Antibody recognition of a molybdopterin synthase sulfur carrier subunit

The binder covers a face of β-sheet, its neighboring loops and the C-terminal tail of the molybdopterin synthase sulfur carrier subunit from a Nitrospirota bacterium. Every structure and binding effect described here is predicted by computation, not measured.

Target sequence: MPTYSINGDQVAKLRFFASVEEKMGMDMMEIPVDGSISARGILGLAVKRAGVDPGVLINNSLLYAVNHETVDLDHEVVDSDEVAVLPPLSGGA

Starting antibody Fv: VH: EVQLVQSGAEVKKPGSSVKVSCKASGGYSKYYAFNWVRQAPGQGLEWMGGIFSVQGITNYAQKFQGRVTITADESTSTAYMELSSLRSEDTAVYFCARVDYDDDDYEEIWGQGTMVTVSS VL: QSVLTQPPSASGTPGLRVTISCSGSSSNIGLEGVNWYQHLPGTAPKLLIHSDDERPSGVPDRFSGSKSGTSASLAISGLQSEDEADYYCAAWDVSLKELVFGGGTKLTVL

A model of the two together, with the target as the first chain:
């Protein structure tokens, strides 16, 4: 009997906050991860899936967090991680 | 209408720590951020760090990395800033400010400030 | 030293216009919105301008902001004696990943 493998834990969860949510048109996205991928890499997949400009998620002005800890774009992301994309901690846009 | 109320003035010895609280009197948003800014006597404003209070995500100025810890308690609408290994240079007024990133008006409100004096 | 540069003082005559400059770089003002704060001694700072030129509710329209390249300016028209205060510019710096302030400008109304 063939075994169907449905791995619900093979996704990273992306969360988009405030102005990032507006530009993405959604507040969350799940992306399959096999092994590991950089934060830059998974955000690249997210913008392609959403059909938006890469600069919406990948630019120097934004803050990035993995599992609630601030990271740079080279940080490793694995399945079950939560990746957050936030505006700067300043007032105004 | 909504106010940020900070804890009272503190006098501390060098080498100790201080924890300042900042309580919001109302309002709810999943996109609140609290910033901490200080002003030493005769000096300008200096950003120390901040927290997205619902998410618990922090960012610290490099100058304070390793000495500052910013936290939030959503059940009490209160943010906290703890500064350790205090020195006389840390004598300042410490302000908190709250920004609502979910608000078209970009509302920003400030606490009244907390004087921290570090002396032997 | 401040990452953003402001003149340490400025003066103006009641009823007239004064401007306060703020000079930054391509890593802050050149890429990010500029905020302006009024700081009266013994009080908390007050946001006057955000996003270069936007006024929060309750800020009089005689306060205005502008930006050109890596420099920003706060203008106060119809100057009043209560405008005597310290004024700070601020912007996010993408290189530092920090909010940076100017050194402040003490405005005297004569």
């Amino acid at each position: 009997m063939p075994t169907y493998s449905i791995n619900g834990d093979q996704v990273a969860k992306l969360r988009f906050f405030a102005s990032v949510e507006e530009k993405m048109g959604m507040d969350m996205m799940e992306i399959p991860v096999d092994g590991s991928i950089s934060a830059r890499g998974i955000l690249g997949l997210a913008v392609k899936r959403a059909g938006v400009d890469p600069g919406v998620l990948i630019n120097n002005s934004l803050l990035y967090a993995v599992n609630h800890e601030t990271v740079d774009l080279d940080h490793e992301v694995v399945d079950s991680d939560e990746v957050a994309v936030l505006p700067p901690l300043s007032g105004g846009a | 209408e909504v106010q940020l109320v900070q804890s009272g003035a503190e006098v501390k010895k060098p080498g100790s720590s201080v924890k300042v609280s900042c309580k919001a009197s109302g309002g709810y948003s999943k996109y609140y951020a609290f910033n901490w800014v200080r002003q030493a006597p005769g000096q300008g404003l200096e950003w120390m760090g901040g927290i997205f209070s619902v998410q618990g995500i922090t960012n610290y100025a490099q100058k304070f990395q390793g000495r500052v810890t910013i936290t939030a308690d959503e059940s009490t609408s209160t943010a906290y800033m703890e500064l350790s290994s205090l020195r006389s240079e840390d004598t300042a007024v410490y302000f908190c400010a709250r920004v609502d990133y979910d608000d078209d008006d970009y509302e920003e409100i400030w606490g009244q400030g907390t004087m921290v004096t570090v002396s032997s | 030293q401040s990452v953003l540069t402001q003149p340490p003082s400025a003066s103006g005559t009641p009823g007239l216009r004064v401007t306060i400059s703020c000079s930054g770089s391509s890593s802050n003002i050149g890429l990010e919105g500029v905020n302006w704060y009024q700081h009266l001694p013994g009080t908390a700072p007050k946001l006057l301008i955000h996003s270069d030129d936007e006024r929060p509710s309750g800020v009089p329209d005689r306060f205005s902001g502008s930006k050109s390249g890596t420099s920003a300016s706060l203008a106060i028209s119809g100057l009043q004696s209560e405008d005597e205060a310290d004024y700070y510019c601020a912007a996010w710096d993408v290189s530092l990943k920090e909010l940076v302030f100017g050194g402040g400008t003490k405005l005297t109304v004569l």

Numbering is sequential along each chain. Antibody residues are labeled heavy-chain or light-chain, and unlabeled residues belong to the target. Each step mutates the best design so far, called the reference.

Step 1. The mutations are heavy-chain F52W + heavy-chain Y101F + light-chain H50M. The original phenylalanine rests on L86 and L89, the tyrosine hydrogen-bonds to the tail backbone from P88 to S90, and the histidine grazes G92. The variant is predicted to bind about as well as the reference, which stays. The tryptophan adds contact with P87 while the tyrosine's hydrogen bonds disappear, so gains and losses may cancel.

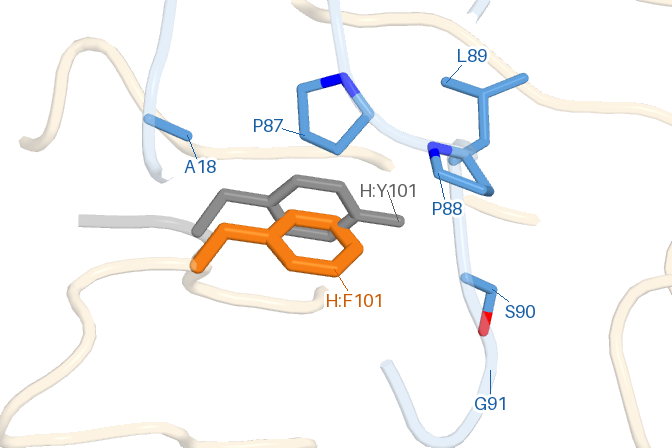
Heavy-chain Y101F beside P88, L89 and S90, with the old side chain gray, the new one orange and target residues blue. Throughout, dashed lines are the polar contacts of just the one model drawn; only those that persist from model to model count as bonds in the text.

Step 2. In heavy-chain Y31W + I57L + T58S, the outgoing tyrosine touches F17 and A18 and hydrogen-bonds to E21, the isoleucine covers A65, H68 and L86, and the threonine brushes T70. Predicted binding trails that of the reference by a wide margin. The tryptophan takes over the isoleucine's patch and the leucine scarcely reaches the target, suggesting that the larger ring displaces the fit.

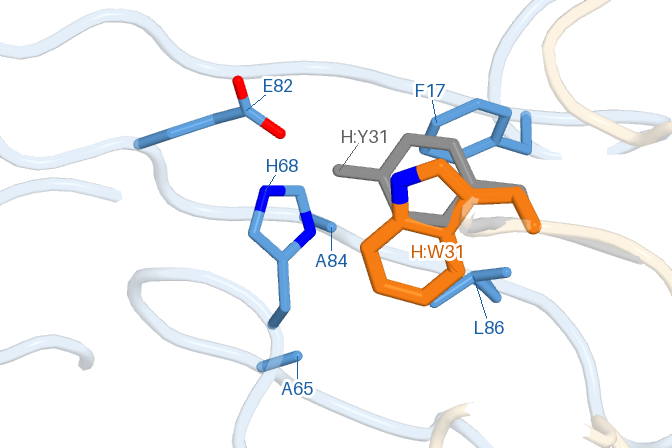
Heavy-chain Y31W near F17, H68 and L86, with the old binder laid onto the new pose.

Step 3. Heavy-chain I57V shortens the CDR-H2 side chain lying on A65, H68 and L86. In the modelled complex, the variant binds more favorably, and it becomes the reference. Valine keeps A65 and L86 but releases H68. A smaller branched group probably sits more comfortably against the sheet.

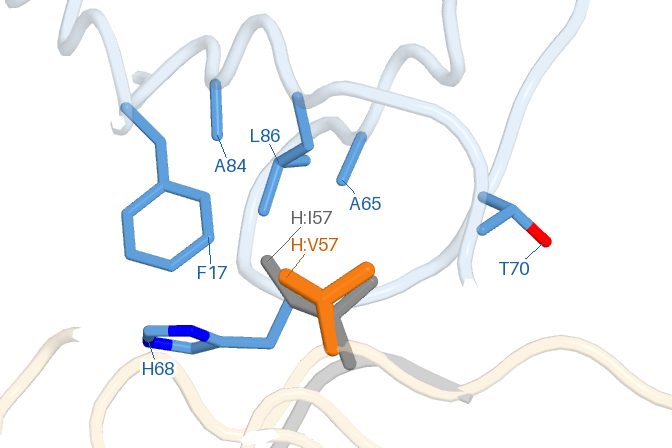
Heavy-chain I57V beside A65, H68 and L86.

Step 4. Heavy-chain S53P + heavy-chain T58A + light-chain G33D alters a serine with no steady contact and residues that skim T70 and A93. The computed interface is plausibly more stable, and all three mutations are carried forward. The new residues hardly touch the target, although light-chain W92 gains a hydrogen bond to the S61 backbone. Proline may stiffen CDR-H2, but direct contacts do not explain the gain.

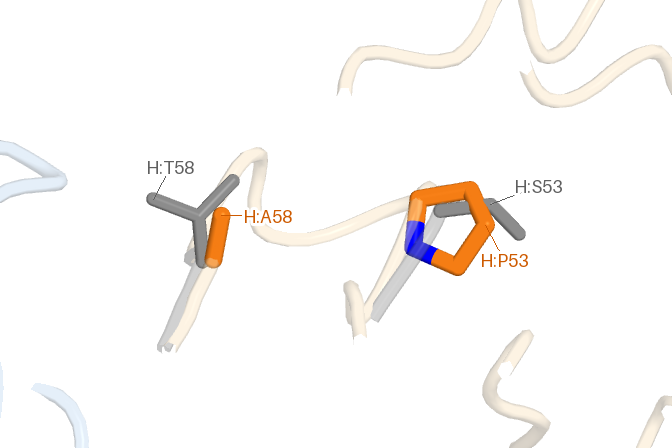
Heavy-chain T58A + S53P, with no target residue close enough to draw.

Step 5. Heavy-chain F52Y adds a hydroxyl to the ring nestled among L63, L86, P87 and L89. This binder is expected to hold the target far less well than the reference. Although the tyrosine hydrogen-bonds to the backbone of P87 and P88, light-chain contacts with S61 and L63 are lost. Accommodating a polar group in this nonpolar cluster probably costs more than the bonds repay.

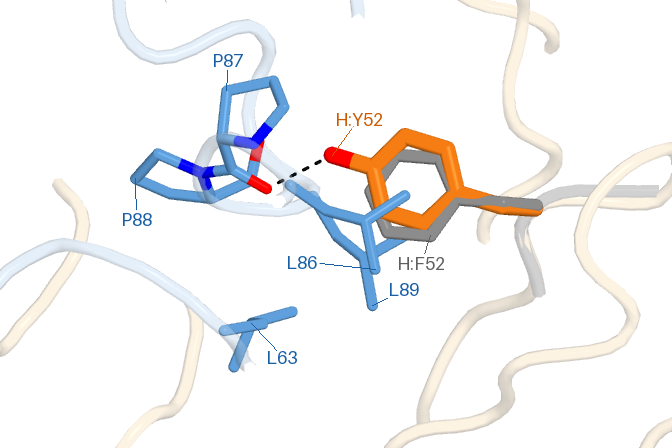
Heavy-chain F52Y among L63, L86, P87, P88 and L89.

Step 6. Heavy-chain Y31F + N59F + Y106R replaces a tyrosine bonded to E21, an asparagine against L89 and a tyrosine lying along S90 to G92. The prediction is better binding, and the variant becomes the reference. Heavy-chain F31 trades E21 for L86 and P87, heavy-chain F59 spans L63, T70, L86 and L89, and heavy-chain R106 bonds to the G91 backbone. Heavy-chain Q55 also gains hydrogen bonds to H68 and E82. Broader nonpolar coverage may explain the gain, though no mutation can be credited alone.

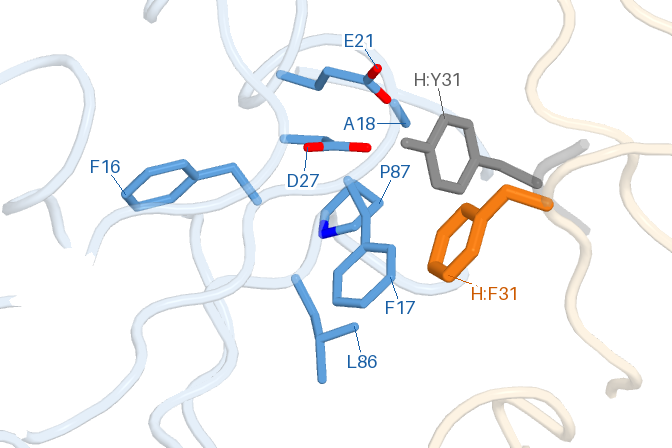
Heavy-chain Y31F near F17, A18, E21, L86 and P87.

Step 7. Heavy-chain F52R + V57P + D103E changes the ring in the L86 and L89 cluster, the valine now on A65 and H68 to T70, and an aspartate near the like-charged E22. Computed binding falls far behind that of the reference. No reliable arrangement of the complex emerges, so contacts offer no explanation. A buried charge or a proline-distorted loop could be responsible.

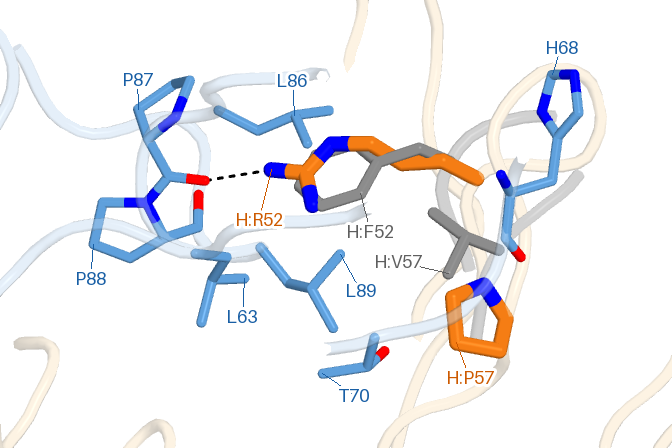
Heavy-chain F52R + V57P with L63, H68, L86 and L89.

Step 8. Heavy-chain G50A + heavy-chain V57I + light-chain D33N involves a glycine grazing L89, the same valine, and an aspartate skimming G92 and A93. The modelled variant binds less favorably than the reference. Isoleucine exchanges E69 and T70 for L86, and although new hydrogen bonds form along the tail, heavy-chain N35 loses its bond to L89. Added bulk may shift the fit, consistent with step 3.

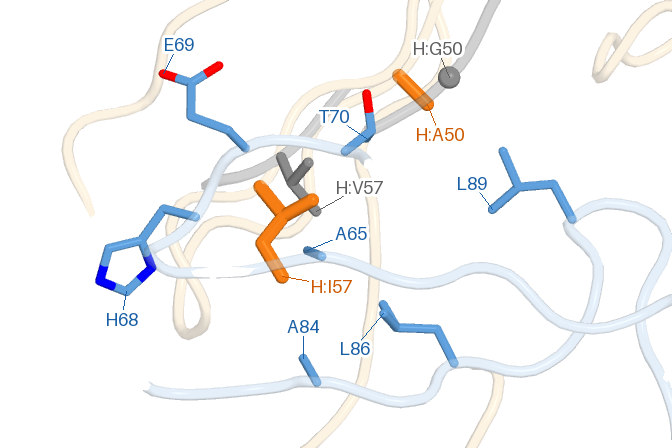
Heavy-chain V57I + G50A near A65, H68, L86 and L89.

Step 9. Heavy-chain V57Y + Y101F + R106G replaces that valine and two CDR-H3 residues bonded to the backbone at P88 and G91. The predicted interface is plausibly much less stable, and the reference stands. The new tyrosine reaches F17 and E82, while heavy-chain F31 loses F17, L86 and P87, and both tail bonds vanish. Crowding on the sheet and a looser tail may both contribute.

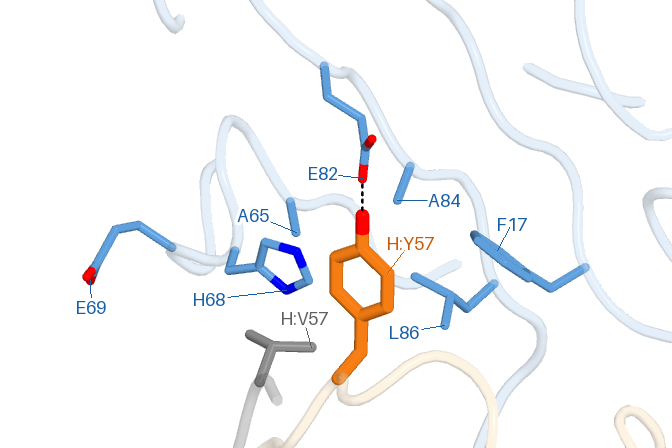
Heavy-chain V57Y beside F17, H68, E82 and L86.

Step 10. Heavy-chain F31H changes the CDR-H1 ring covering F17, A18, L86 and P87. The binder bearing it is predicted to adhere less well than the reference. Histidine only brushes A18 and E21, probably because it is too polar for this hydrophobic patch.

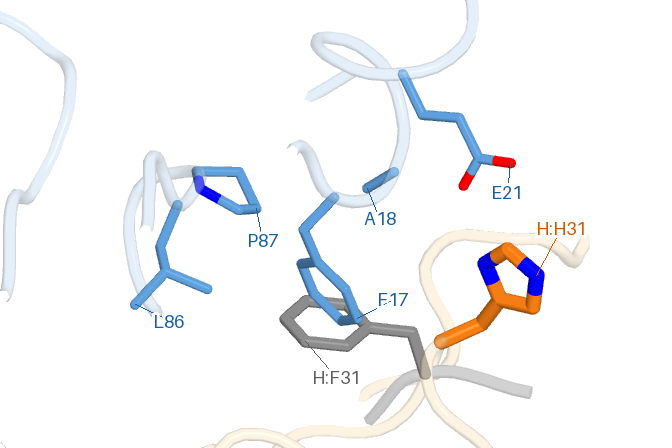
Heavy-chain F31H near F17, A18, E21, L86 and P87.

Step 11. Heavy-chain V57I + heavy-chain R106Y + light-chain E32L replaces the valine on the sheet, the arginine at G91 and a glutamate hydrogen-bonded to S61. Predicted binding is far worse than the reference's. Tyrosine preserves the G91 contacts, but leucine merely rests against S61, and heavy-chain Q55 loses its side-chain bonds. The isoleucine and the lost polar contacts may share the cost.

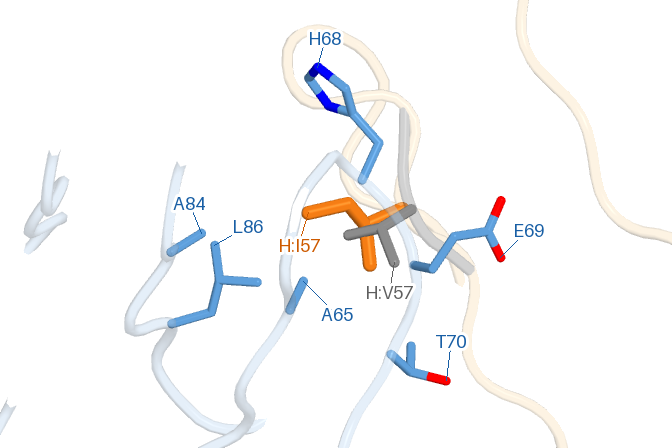
Heavy-chain V57I beside A65, H68, E69, T70 and L86.

Step 12. Heavy-chain F31Y + light-chain W92F + light-chain L99T alters the ring on F17 and L86, a tryptophan on L63, P88 and L89, and a leucine against S90. Modelled binding trails that of the reference. Hydrogen bonds form to E21 and S90, but the tyrosine leaves L86 and P87, and the smaller light-chain ring leaves L89. The bonds apparently fail to replace the lost packing.

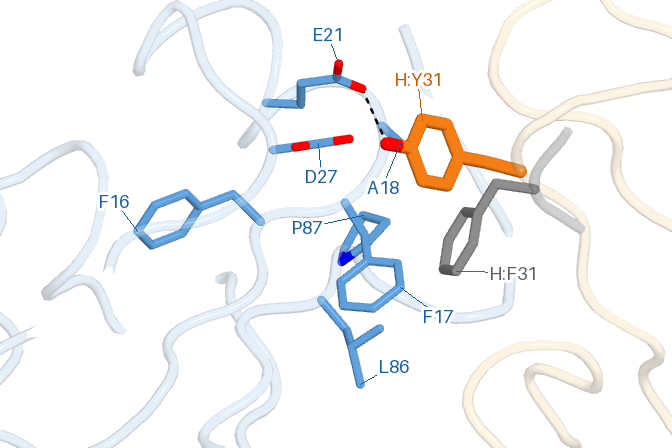
Heavy-chain F31Y near F17, E21, L86 and P87.

Step 13. Heavy-chain Y101F removes the hydroxyl from a residue that touches A18, P87 and G91 and bonds to the P88 backbone. In the computed complex, the variant binds less favorably than the reference. The ring remains on the tail without that bond, suggesting that the hydroxyl helps anchor it.

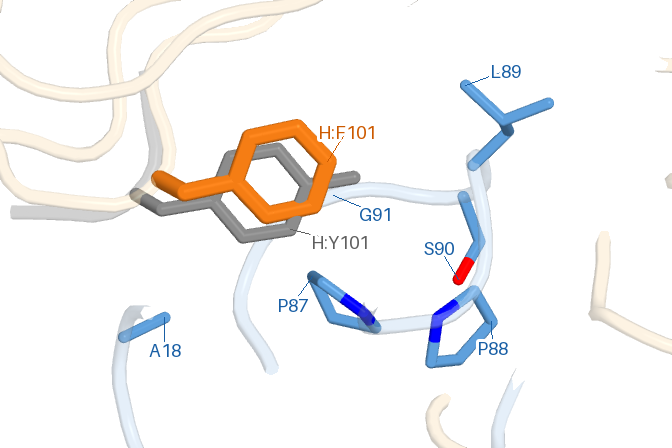
Heavy-chain Y101F beside A18, P87, P88 and G91.

Step 14. Heavy-chain Q55L + heavy-chain D103Q + light-chain E32P replaces the glutamine bonded to H68 and E82, the aspartate near E22 and the glutamate bonded to S61. The modelled interface is plausibly as stable as before, and the reference stays. Leucine lies against F17, H68 and L86, while proline makes no lasting contact. New packing and relief of repulsion at E22 may offset the lost bonds.

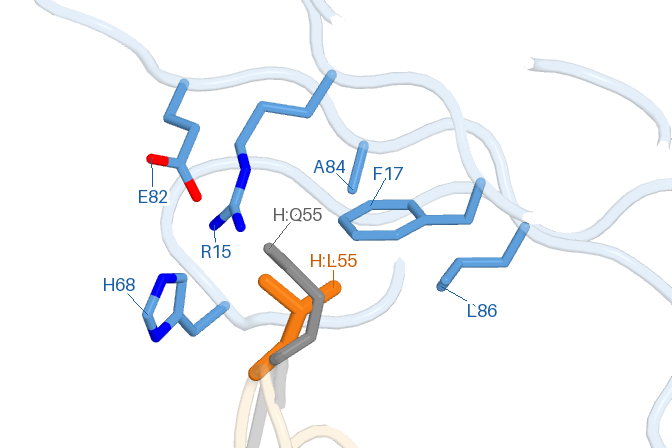
Heavy-chain Q55L among F17, H68, E82 and L86.

Step 15. Heavy-chain A58V + light-chain N35R + light-chain V94D changes an alanine grazing T70, an asparagine bonded to the S90 backbone and a valine on N60 and S61. This binder is expected to hold the target less well than the reference. Arginine keeps the S90 bond, but aspartate loses S61. The cost of stripping water from two new charges is a possible cause.

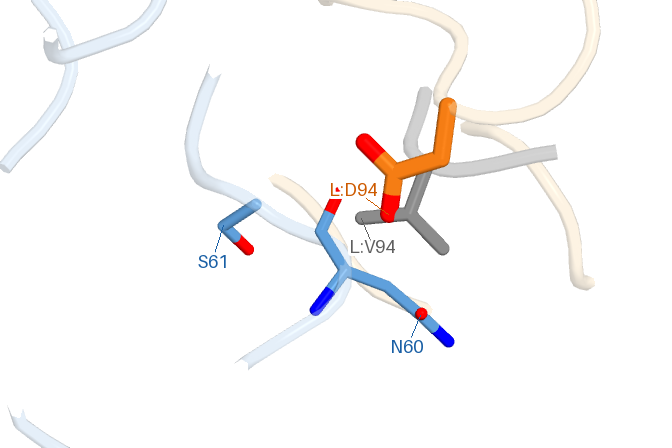
Light-chain V94D beside N60 and S61.

The best design is that of step 6, predicted to bind far better than the start, with a confidently modelled interface. It carries heavy-chain Y31F + S53P + I57V + T58A + N59F + Y106R and light-chain G33D.

Final sequence: VH: EVQLVQSGAEVKKPGSSVKVSCKASGGYSKFYAFNWVRQAPGQGLEWMGGIFPVQGVAFYAQKFQGRVTITADESTSTAYMELSSLRSEDTAVYFCARVDYDDDDREEIWGQGTMVTVSS VL: QSVLTQPPSASGTPGLRVTISCSGSSSNIGLEDVNWYQHLPGTAPKLLIHSDDERPSGVPDRFSGSKSGTSASLAISGLQSEDEADYYCAAWDVSLKELVFGGGTKLTVL

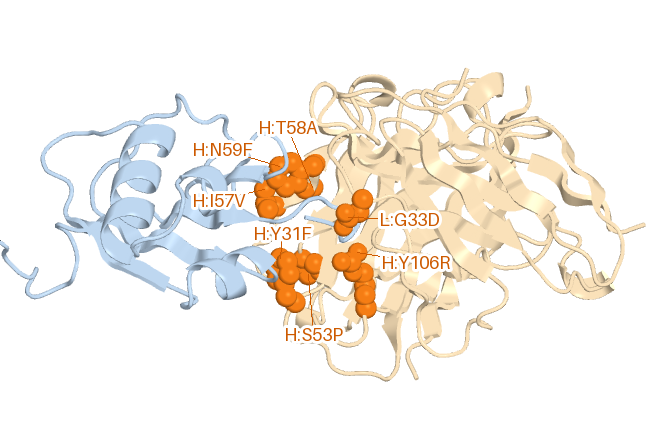
The final complex, with the target pale blue, the binder pale orange and side chains that differ from the start as orange spheres.

The predictions favor nonpolar rings over the target's F17, L63, L86, P87 and L89: phenylalanines at heavy-chain 31, 52 and 59, supported by light-chain W92. A compact valine suits heavy-chain 57. The tail's backbone takes hydrogen bonds from heavy-chain N35, heavy-chain Y101, heavy-chain R106 and light-chain N35. The predictions disfavor polar groups at heavy-chain 31 and 52, extra bulk at heavy-chain 57 and loss of the hydroxyl at heavy-chain 101. An added hydrogen bond appears to be a poor trade when it disturbs the hydrophobic packing.